# Designing a minibinder against RimP

The target is ribosome maturation factor RimP from Desulfovibrionaceae.

Target sequence: MEQGSLAKKVSQFVEPTIESMGLTLWGVEVTSANRPAVIIYIDSENGVSIDQCAEVSRDVGLMLEVEEVIDSAYVLEVSSPGLERKFFKPEQMSAYVGKKIDIALVFSLEGRKKFKGLLQETDEEGLLLKLEDQEDPIKIEWDRIKKAKLIHEFK

Starting minibinder: MTIEELKDLYRKAVEAYRNGILDDEEYRELAREIFLEAYDEGLPNEDASEAIYEVVKEAVEESGGSEFNPFNMKIRIPVQ

Predicted structure:
């Protein structure tokens, strides 16, 4: 699970400000476009409100502008992680053992790039995923994972 | 485009998200597309940003809160 250089730079600049507000920086994503979107995901134990998104947007936007972190026009978006929570780091996933996740790989493994299943274990090497269509779980190393997100199931 | 037309478009996006027609990513992408269209048609950045804030706030209040994905958008132009 690898983050682009601009997303990493933005993360480093904004994290102290977000944490000073009592919130957690969950991740940063930058879209590929002439006018990119810089998406900052924030999290909180008590949930994230629209007012908190607006406050972070204002404070982070000013800081990014003053520090000239981004030198072209962009859309700043500040968001909660959503129902289908995207994971940005291995350590974020350990709390979701027992949940269904959707994995996209960097390169195909046995002709497949996408895997959906139950997250059984995580460790420093990777994760163990139980697929619905196979009896044995598969081990996927962290450096093979391009994207990982939570699968939301309605009750 | 007027502010009310912009809000109506955001409300349609919100409804599609609540009904499961759009996932989180599709919802944010649609909202961003609407936001940029309004901006490119000359709506001031602050008005477009406030419009989406108001619509999201309405949606949170109508739902009783907990299963909605709040977010805020604003275009940033580097100071020259």
């Amino acid at each position: 699970m690898e983050q682009g250089s601009l997303a990493k730079k933005v993360s480093q600049f904004v994290e102290p400000t977000i944490e000073s507000m009592g919130l957690t920086l969950w991740g940063v994503e930058v879209t590929s476009a002439n006018r990119p979107a810089v998406i900052i995901y924030i999290d909180s134990e008590n949930g994230v409100s629209i007012d908190q998104c607006a406050e972070v947007s204002r404070d982070v936007g000013l800081m990014l502008e003053v520090e000239e972190v981004i030198d072209s026009a962009y859309v700043l978006e500040v968001s909660s992680p959503g129902l289908e929570r995207k994971f940005f780091k291995p350590e974020q996933m350990s709390a979701y053992v027992g949940k269904k996740i959707d994995i996209a790989l960097v390169f195909s493994l046995e002709g497949r790039k996408k895997f959906k299943g139950l997250l059984q274990e995580t460790d420093e090497e990777g994760l163990l995923l139980k697929l619905e269509d196979q009896e044995d779980p598969i081990k996927i190393e962290w450096d093979r994972i391009k994207k990982a997100k939570l699968i939301h199931e309605f009750k | 485009m007027t502010i009310e037309e912009l809000k109506d478009l955001y409300r349609k996006a919100v409804e599609a998200y609540r009904n499961g027609i759009l996932d989180d990513e599709e919802y944010r992408e649609l909202a961003r597309e609407i936001f940029l269209e309004a901006y490119d048609e000359g709506l001031p950045n602050e008005d477009a940003s406030e419009a989406i804030y108001e619509v999201v706030k309405e949606a949170v209040e109508e739902s009783g809160g907990s299963e909605f994905n709040p977010f805020n958008m604003k275009i940033r132009i580097p100071v020259q």

Every structure and binding verdict here comes from computation, not from experiment.

## p.Asp24Leu

Binder Asp24, in helix 2, rests on target Gly82 and hydrogen-bonds to the backbone of Leu83 and Glu84, despite sharing Glu84's charge. How does leucine compare?

The mutant is a poorer predicted binder, so the starting design remains the current lead. Leu24 finds no lasting contact, suggesting that the hydrogen bonds outweigh the charge repulsion.

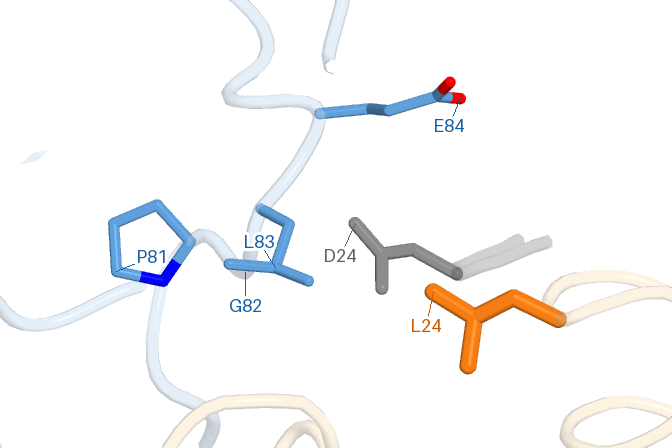
Here p.Asp24Leu appears beside target Pro81 to Glu84, with the old side chain gray, the new one orange and target residues blue. These views use one predicted model apiece and draw its polar contacts as dashes; only those that persist from model to model count as bonds in the text.

## p.Asn69Thr/p.Ile77Trp

In the binder's loops, Asn69 hydrogen-bonds to target Ser79 and Ser80 and touches Gly82, while Ile77 grazes target Glu65 and Ala73. What do threonine and tryptophan do?

Together they are predicted to weaken binding. Trp77 rests on Ala73, and Thr69 retains only Gly82. Losing the serine bonds may be responsible, though neither replacement is isolated.

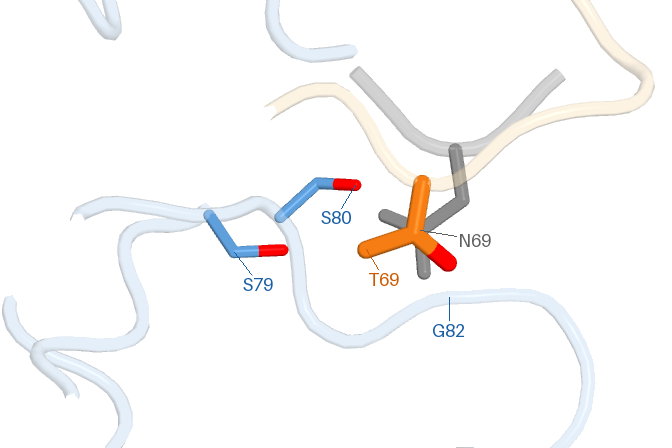
Target Ser79, Ser80 and Gly82 accompany p.Asn69Thr.

## p.Asp40Glu/p.Arg76Phe

Binder Asp40, in helix 2, forms a salt bridge with target Arg35. Arg76, on the binder's strand, forms another with target Glu65, touches Gly61 and Tyr74, and hydrogen-bonds to the Ser57 and Tyr74 backbones. How do glutamate and phenylalanine fare?

They are expected to reduce affinity. Glu40 keeps its bridge. Phe76 lies against target Gly61, Glu65, Tyr74 and Leu76 but gives up the salt bridge and Ser57 bond, which may contribute.

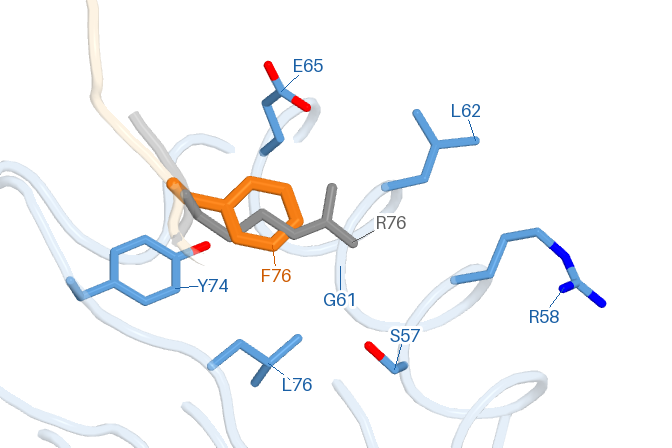
This view shows p.Arg76Phe near target Ser57, Gly61, Glu65 and Tyr74.

## p.Tyr17Val

Binder Tyr17, in helix 1, only brushes target Leu83. Does changing it to valine matter?

Yes, the mutant is a poorer predicted binder. Val17 has no stable target contact, and binder Asp24 loses its hold on target Gly82, Leu83 and Glu84. The tyrosine probably supports that neighboring patch.

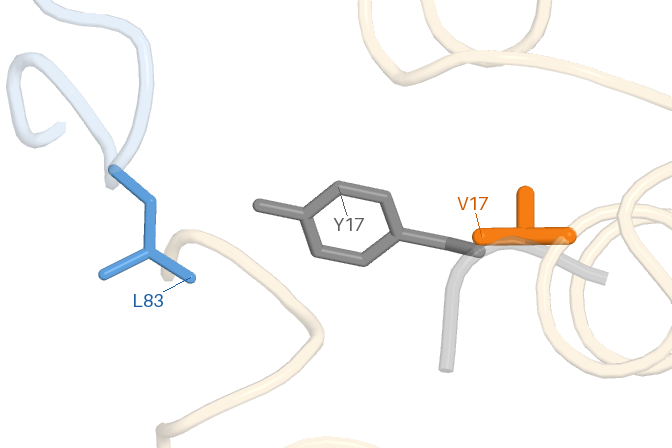
Target Leu83 is drawn with p.Tyr17Val.

## p.Asp24Lys/p.Arg76Trp

Binder Asp24 bonds to the target backbone at Leu83 and Glu84, while binder Arg76 pairs with target Glu65. What happens with lysine and tryptophan?

Binding is predicted to weaken greatly. Lys24 bonds to the backbone of target Pro81 instead, and Trp76 meets target Glu65 and Tyr74 without a salt bridge. Disturbing two polar anchors at once likely explains the large drop.

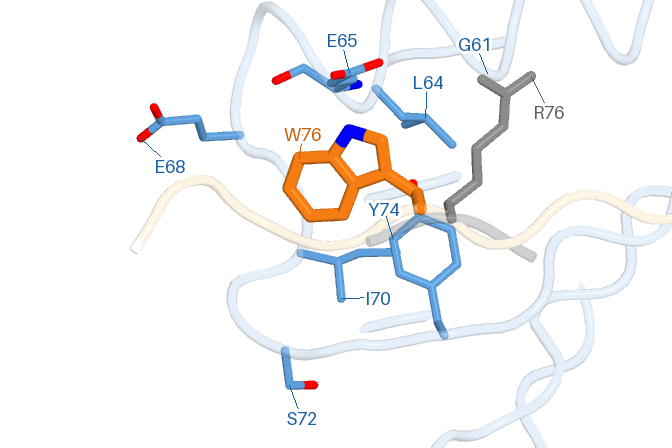
The close-up shows p.Arg76Trp near target Gly61, Glu65 and Tyr74.

## p.Phe71Asp

Phe71, on the binder's strand, leans on target Ser79. How does aspartate do beside this serine?

The replacement is expected to reduce affinity. Asp71 hydrogen-bonds to Ser79, but binder Arg28 loses its salt bridge with target Glu77. The new bond apparently cannot repay the loss of that bridge and the ring's packing.

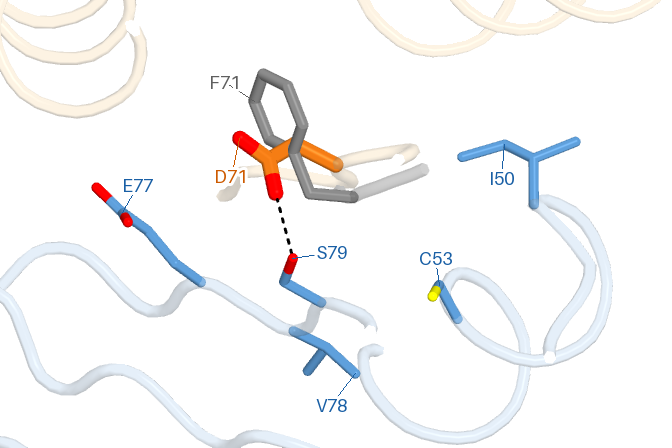
Target Glu77, Val78 and Ser79 appear with p.Phe71Asp.

## p.Leu36Glu/p.Arg76Phe

Binder Leu36, in helix 2, sits against target Arg35 and Val75, and binder Arg76 pairs with target Glu65. What follows from glutamate and phenylalanine?

This mutant is a poorer predicted binder. Glu36 touches only Val75, forming no bridge to Arg35, and Phe76 cannot bridge to Glu65. Binder Phe35 and Met73 also leave Val75, so both lost packing and lost charge pairing may count.

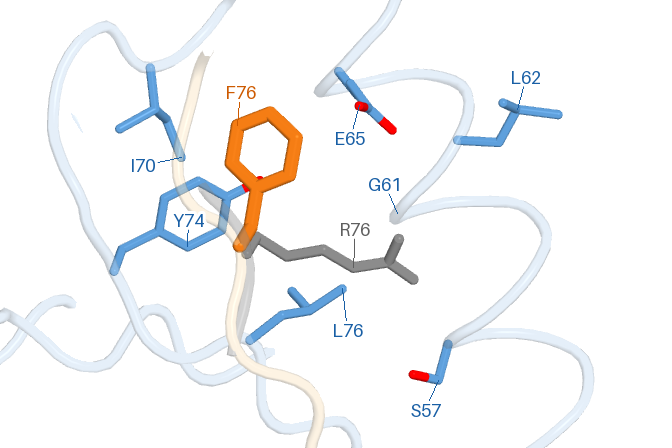
Here p.Arg76Phe is shown with target Glu65, Tyr74 and Leu76.

## p.Asn69Tyr

Binder Asn69 hydrogen-bonds to target Ser79 and Ser80 and contacts Gly82. Can tyrosine take its place?

The replacement is predicted to weaken binding. Tyr69 keeps the Gly82 contact but bonds to neither serine. As the only change, it suggests that asparagine's compact amide particularly suits this target loop.

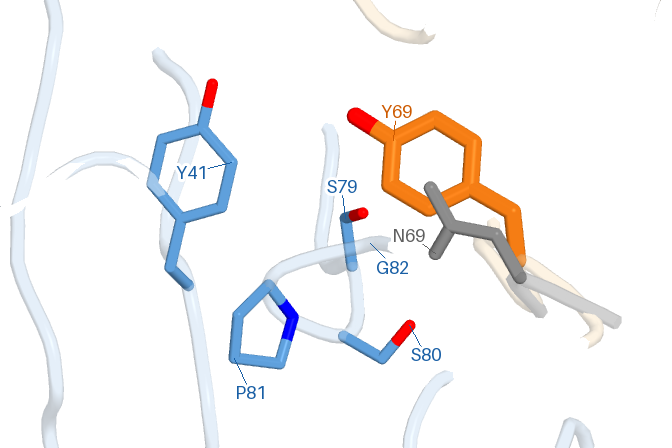
Target Ser79, Ser80 and Gly82 are drawn around p.Asn69Tyr.

## p.Glu25Met

Binder Glu25, in helix 2, lies near target Glu29, another negative charge. What does uncharged methionine do?

It is expected to reduce affinity. Met25 finds no consistent partner, while binder Arg28 trades packing against target Tyr41 and Glu77 for hydrogen bonds to Ser79 and Ser80. These contacts do not clearly explain the result.

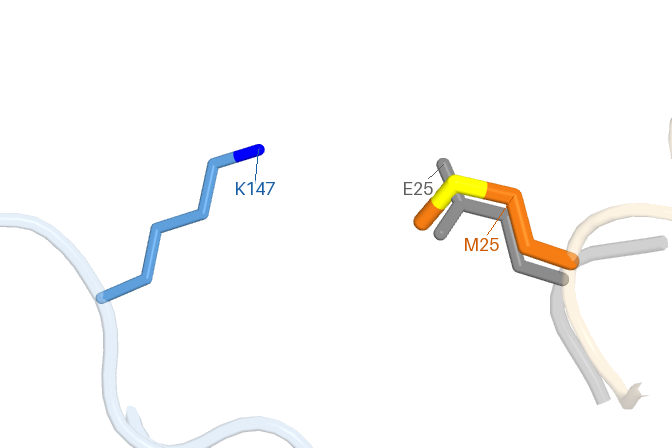
This view shows p.Glu25Met with target Lys147.

## p.Asn72Val/p.Val79Pro

Asn72, on the binder's strand, touches target helix residues Cys53, Ala54 and Ser57, hydrogen-bonding to the last. Binder loop residue Val79 skims target Glu65. How do valine and proline compare?

The mutant is a better predicted binder and becomes the current lead. Val72 exchanges Ser57 for target Ile50 and keeps its backbone bond to target Val78, while Pro79 settles against Glu65. Added nonpolar packing plausibly helps, but neither replacement can take sole credit.

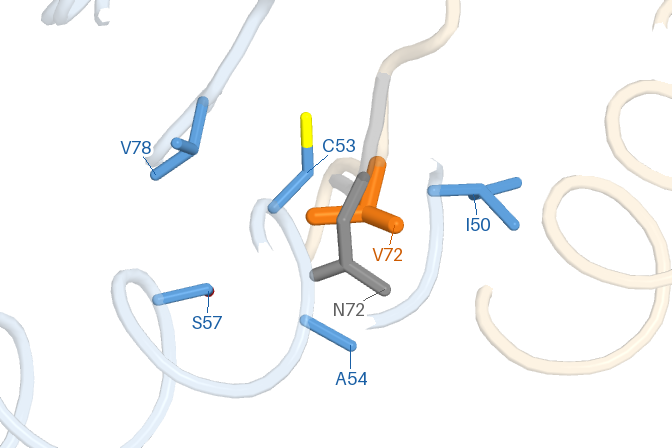
Target Ile50, Cys53, Ala54 and Ser57 appear with p.Asn72Val.

## p.Phe71His

In the current lead, binder Phe71 still rests on target Ser79. What does histidine change?

Predicted binding is about the same, and phenylalanine stays. His71 also lies against Ser79, suggesting that another flat aromatic ring can do the job.

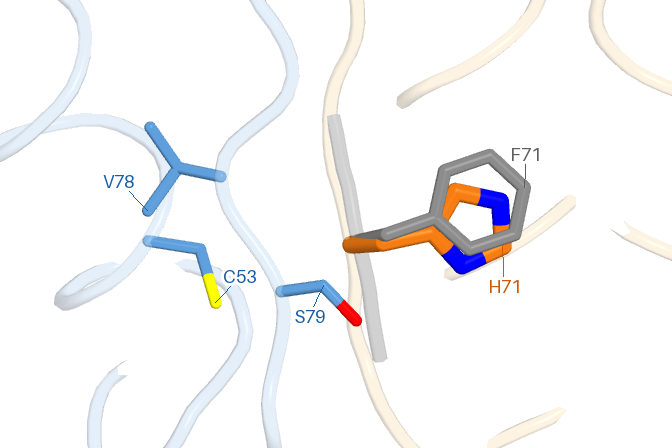
Here p.Phe71His sits near target Cys53, Val78 and Ser79.

## p.Asn69Pro/p.Val72Leu

Binder Asn69 bonds to target Ser79 and Ser80, and binder Val72 fits against target Ile50, Cys53 and Ala54. What about proline and leucine?

The pair is predicted to weaken binding. Pro69 makes neither serine bond, and the larger Leu72 loses Ile50. The missing bonds echo earlier replacements at position 69, so leucine's own effect remains uncertain.

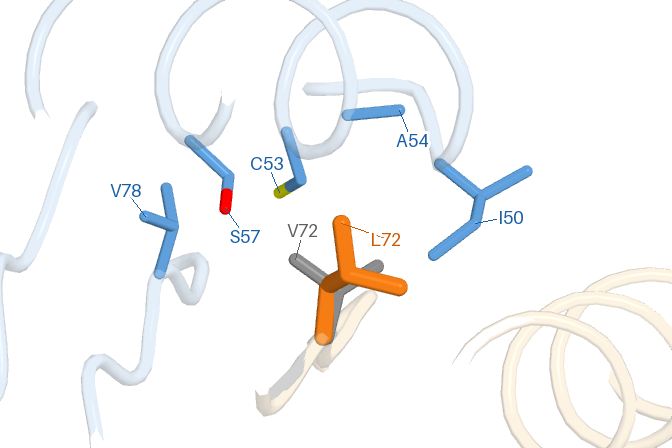
The close-up shows p.Val72Leu with target Ile50, Cys53 and Ala54.

## p.Arg32Trp/p.Glu67Trp

Binder Arg32, in helix 2, touches target Ala37 and Val75 and forms a salt bridge with Glu77. Binder loop residue Glu67 just reaches target Leu83. How do two tryptophans fare?

They are expected to reduce affinity sharply. Trp32 contacts target Thr31, Ala37 and Ile39 and hydrogen-bonds to Glu77, while Trp67 rests on Leu83. The extra packing may fail to offset the lost salt bridge, though either replacement could be responsible.

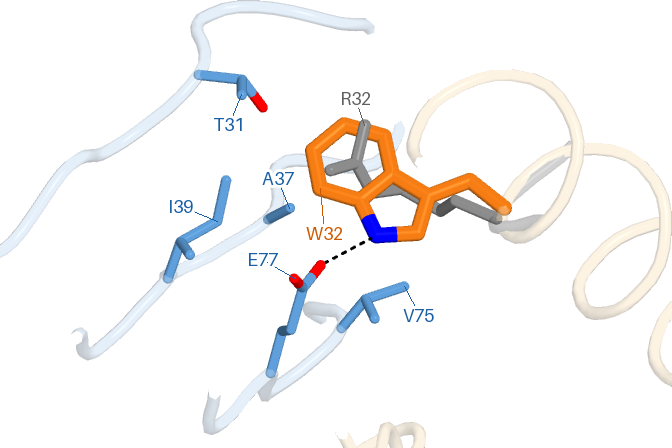
Target Thr31, Ala37, Ile39 and Glu77 accompany p.Arg32Trp.

## p.Asp40Glu

Binder Asp40 pairs with target Arg35. What does glutamate do on its own?

The mutant is a poorer predicted binder. Glu40 keeps the salt bridge, so the contacts offer no explanation. A longer, more flexible side chain may cost more to hold in place.

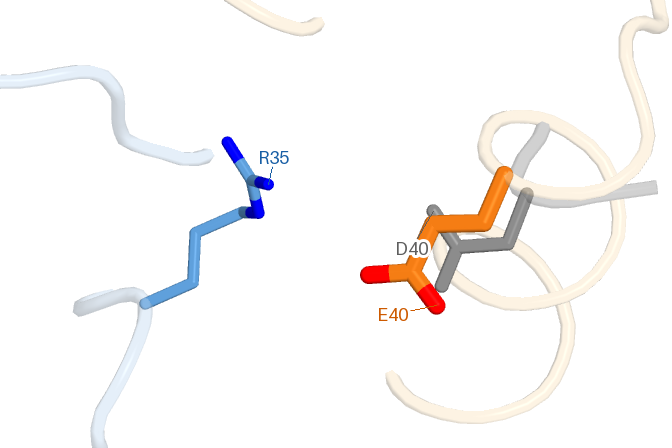
Target Arg35 is shown beside p.Asp40Glu.

## p.Arg76Pro

In the current lead, binder Arg76 pairs with target Glu65, touches Leu76 and hydrogen-bonds to the Gly61 and Tyr74 backbones. How does proline do here?

It is predicted to weaken binding. Pro76 holds no lasting contact, and binder Pro78 leaves target Asp71 and Ser72. Proline lacks both a charge and a backbone NH, which probably loosens this end of the strand.

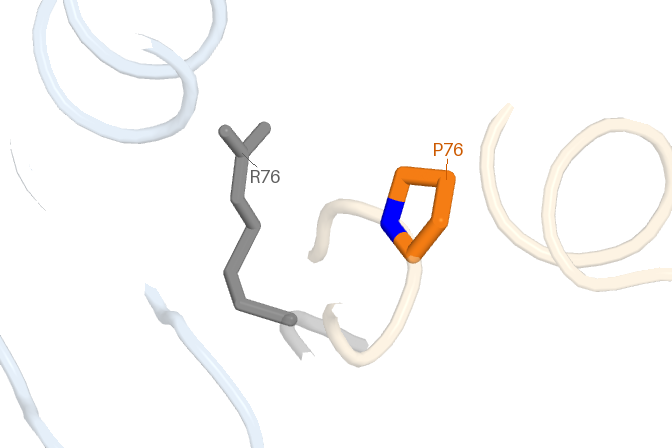
For p.Arg76Pro, the old binder is overlaid on the new pose, with no target residue near enough to draw.

## p.Pro70Ala

Binder Pro70, just before the strand, touches target Ser49, Ile50 and Ser80 and shares a backbone hydrogen bond with Ser80. What does alanine do?

It is expected to enhance affinity, and this mutant becomes the current lead. Ala70 packs only against Ile50 but adds a second hydrogen bond to Ser80, and binder Asn69 gains one to that serine's backbone. The backbone NH that proline lacks likely permits closer pairing.

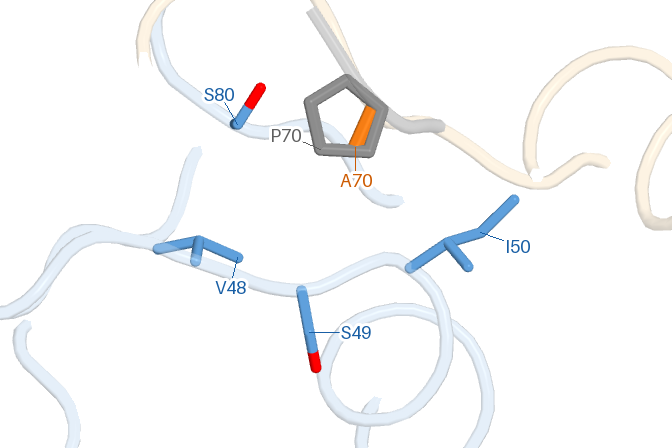
Here p.Pro70Ala appears with target Val48, Ser49, Ile50 and Ser80.

## p.Phe71Leu

Binder Phe71 lies against target Ser79. Does leucine serve equally well?

No, the mutant is a poorer predicted binder. Leu71 hardly reaches Ser79, binder Asn69 loses its new backbone bond, and binder Asp23 loses a salt bridge to target Lys149. Alongside aspartate and histidine, this suggests that ring shape matters more than hydrophobicity.

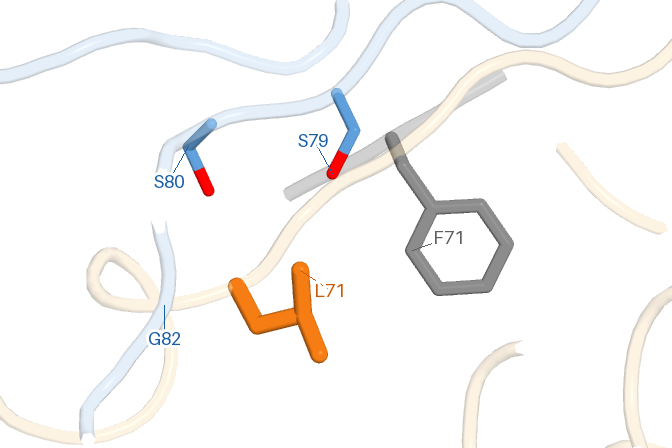
For p.Phe71Leu, the old binder is overlaid on the new pose beside target Ser79, Ser80 and Gly82.

## p.Phe71Leu/p.Met73Phe

On the binder's strand, Phe71 contacts target Ser79 and Met73 contacts target Glu77. What happens with leucine at 71 and phenylalanine at 73?

Binding is predicted to weaken greatly. Both residues keep their partners, though binder Asn69 again loses its backbone bond and binder Arg76 leaves target Leu76. Since leucine alone costs less, the rigid Phe73 ring probably adds a penalty in this combination.

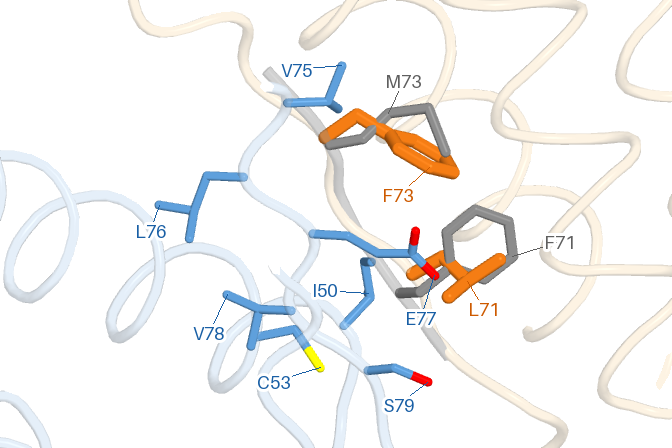
Target Val75 to Ser79 appear with p.Phe71Leu/p.Met73Phe.

## The final design

The best design carries p.Pro70Ala/p.Asn72Val/p.Val79Pro and is a far better predicted binder than the start, with a confidently modelled interface.

Final sequence: MTIEELKDLYRKAVEAYRNGILDDEEYRELAREIFLEAYDEGLPNEDASEAIYEVVKEAVEESGGSEFNAFVMKIRIPPQ

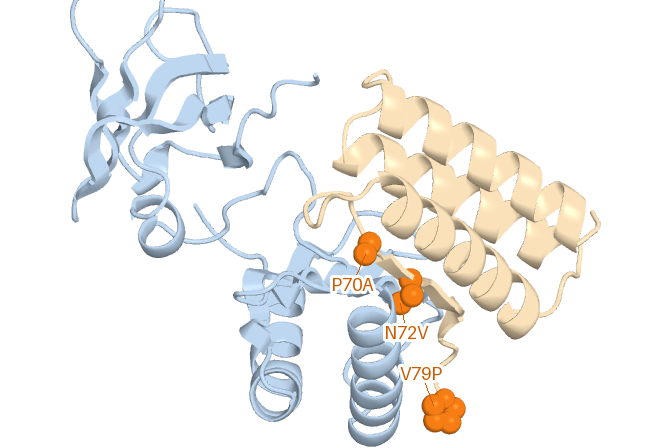
The whole complex shows the target in pale blue, the binder in pale orange and the changed side chains as orange spheres.

## What RimP wants from a binder

The predictions favor a binder whose backbone at 70, 72, 74 and 76 pairs with target Ser80, Val78, Leu76 and Tyr74. Along this binder segment they favor asparagine at 69 for the target's serines, alanine at 70, a flat ring at 71, probably flexible methionine at 73, and arginine at 76 opposite target Glu65. Small, nonpolar Val72 and Pro79 are supported only as a pair.

On binder helix 2, they favor Asp24, apparently supported by Tyr17, against the target's Leu83 and Glu84 backbone, and the short Asp40 opposite target Arg35. Binder Arg32 and Leu36 also seem worth keeping, though neither is tested alone.

The predictions disfavor trading these polar anchors for bulky rings, placing proline at 76, or removing binder Asp24 or Glu25 merely because a like charge lies nearby.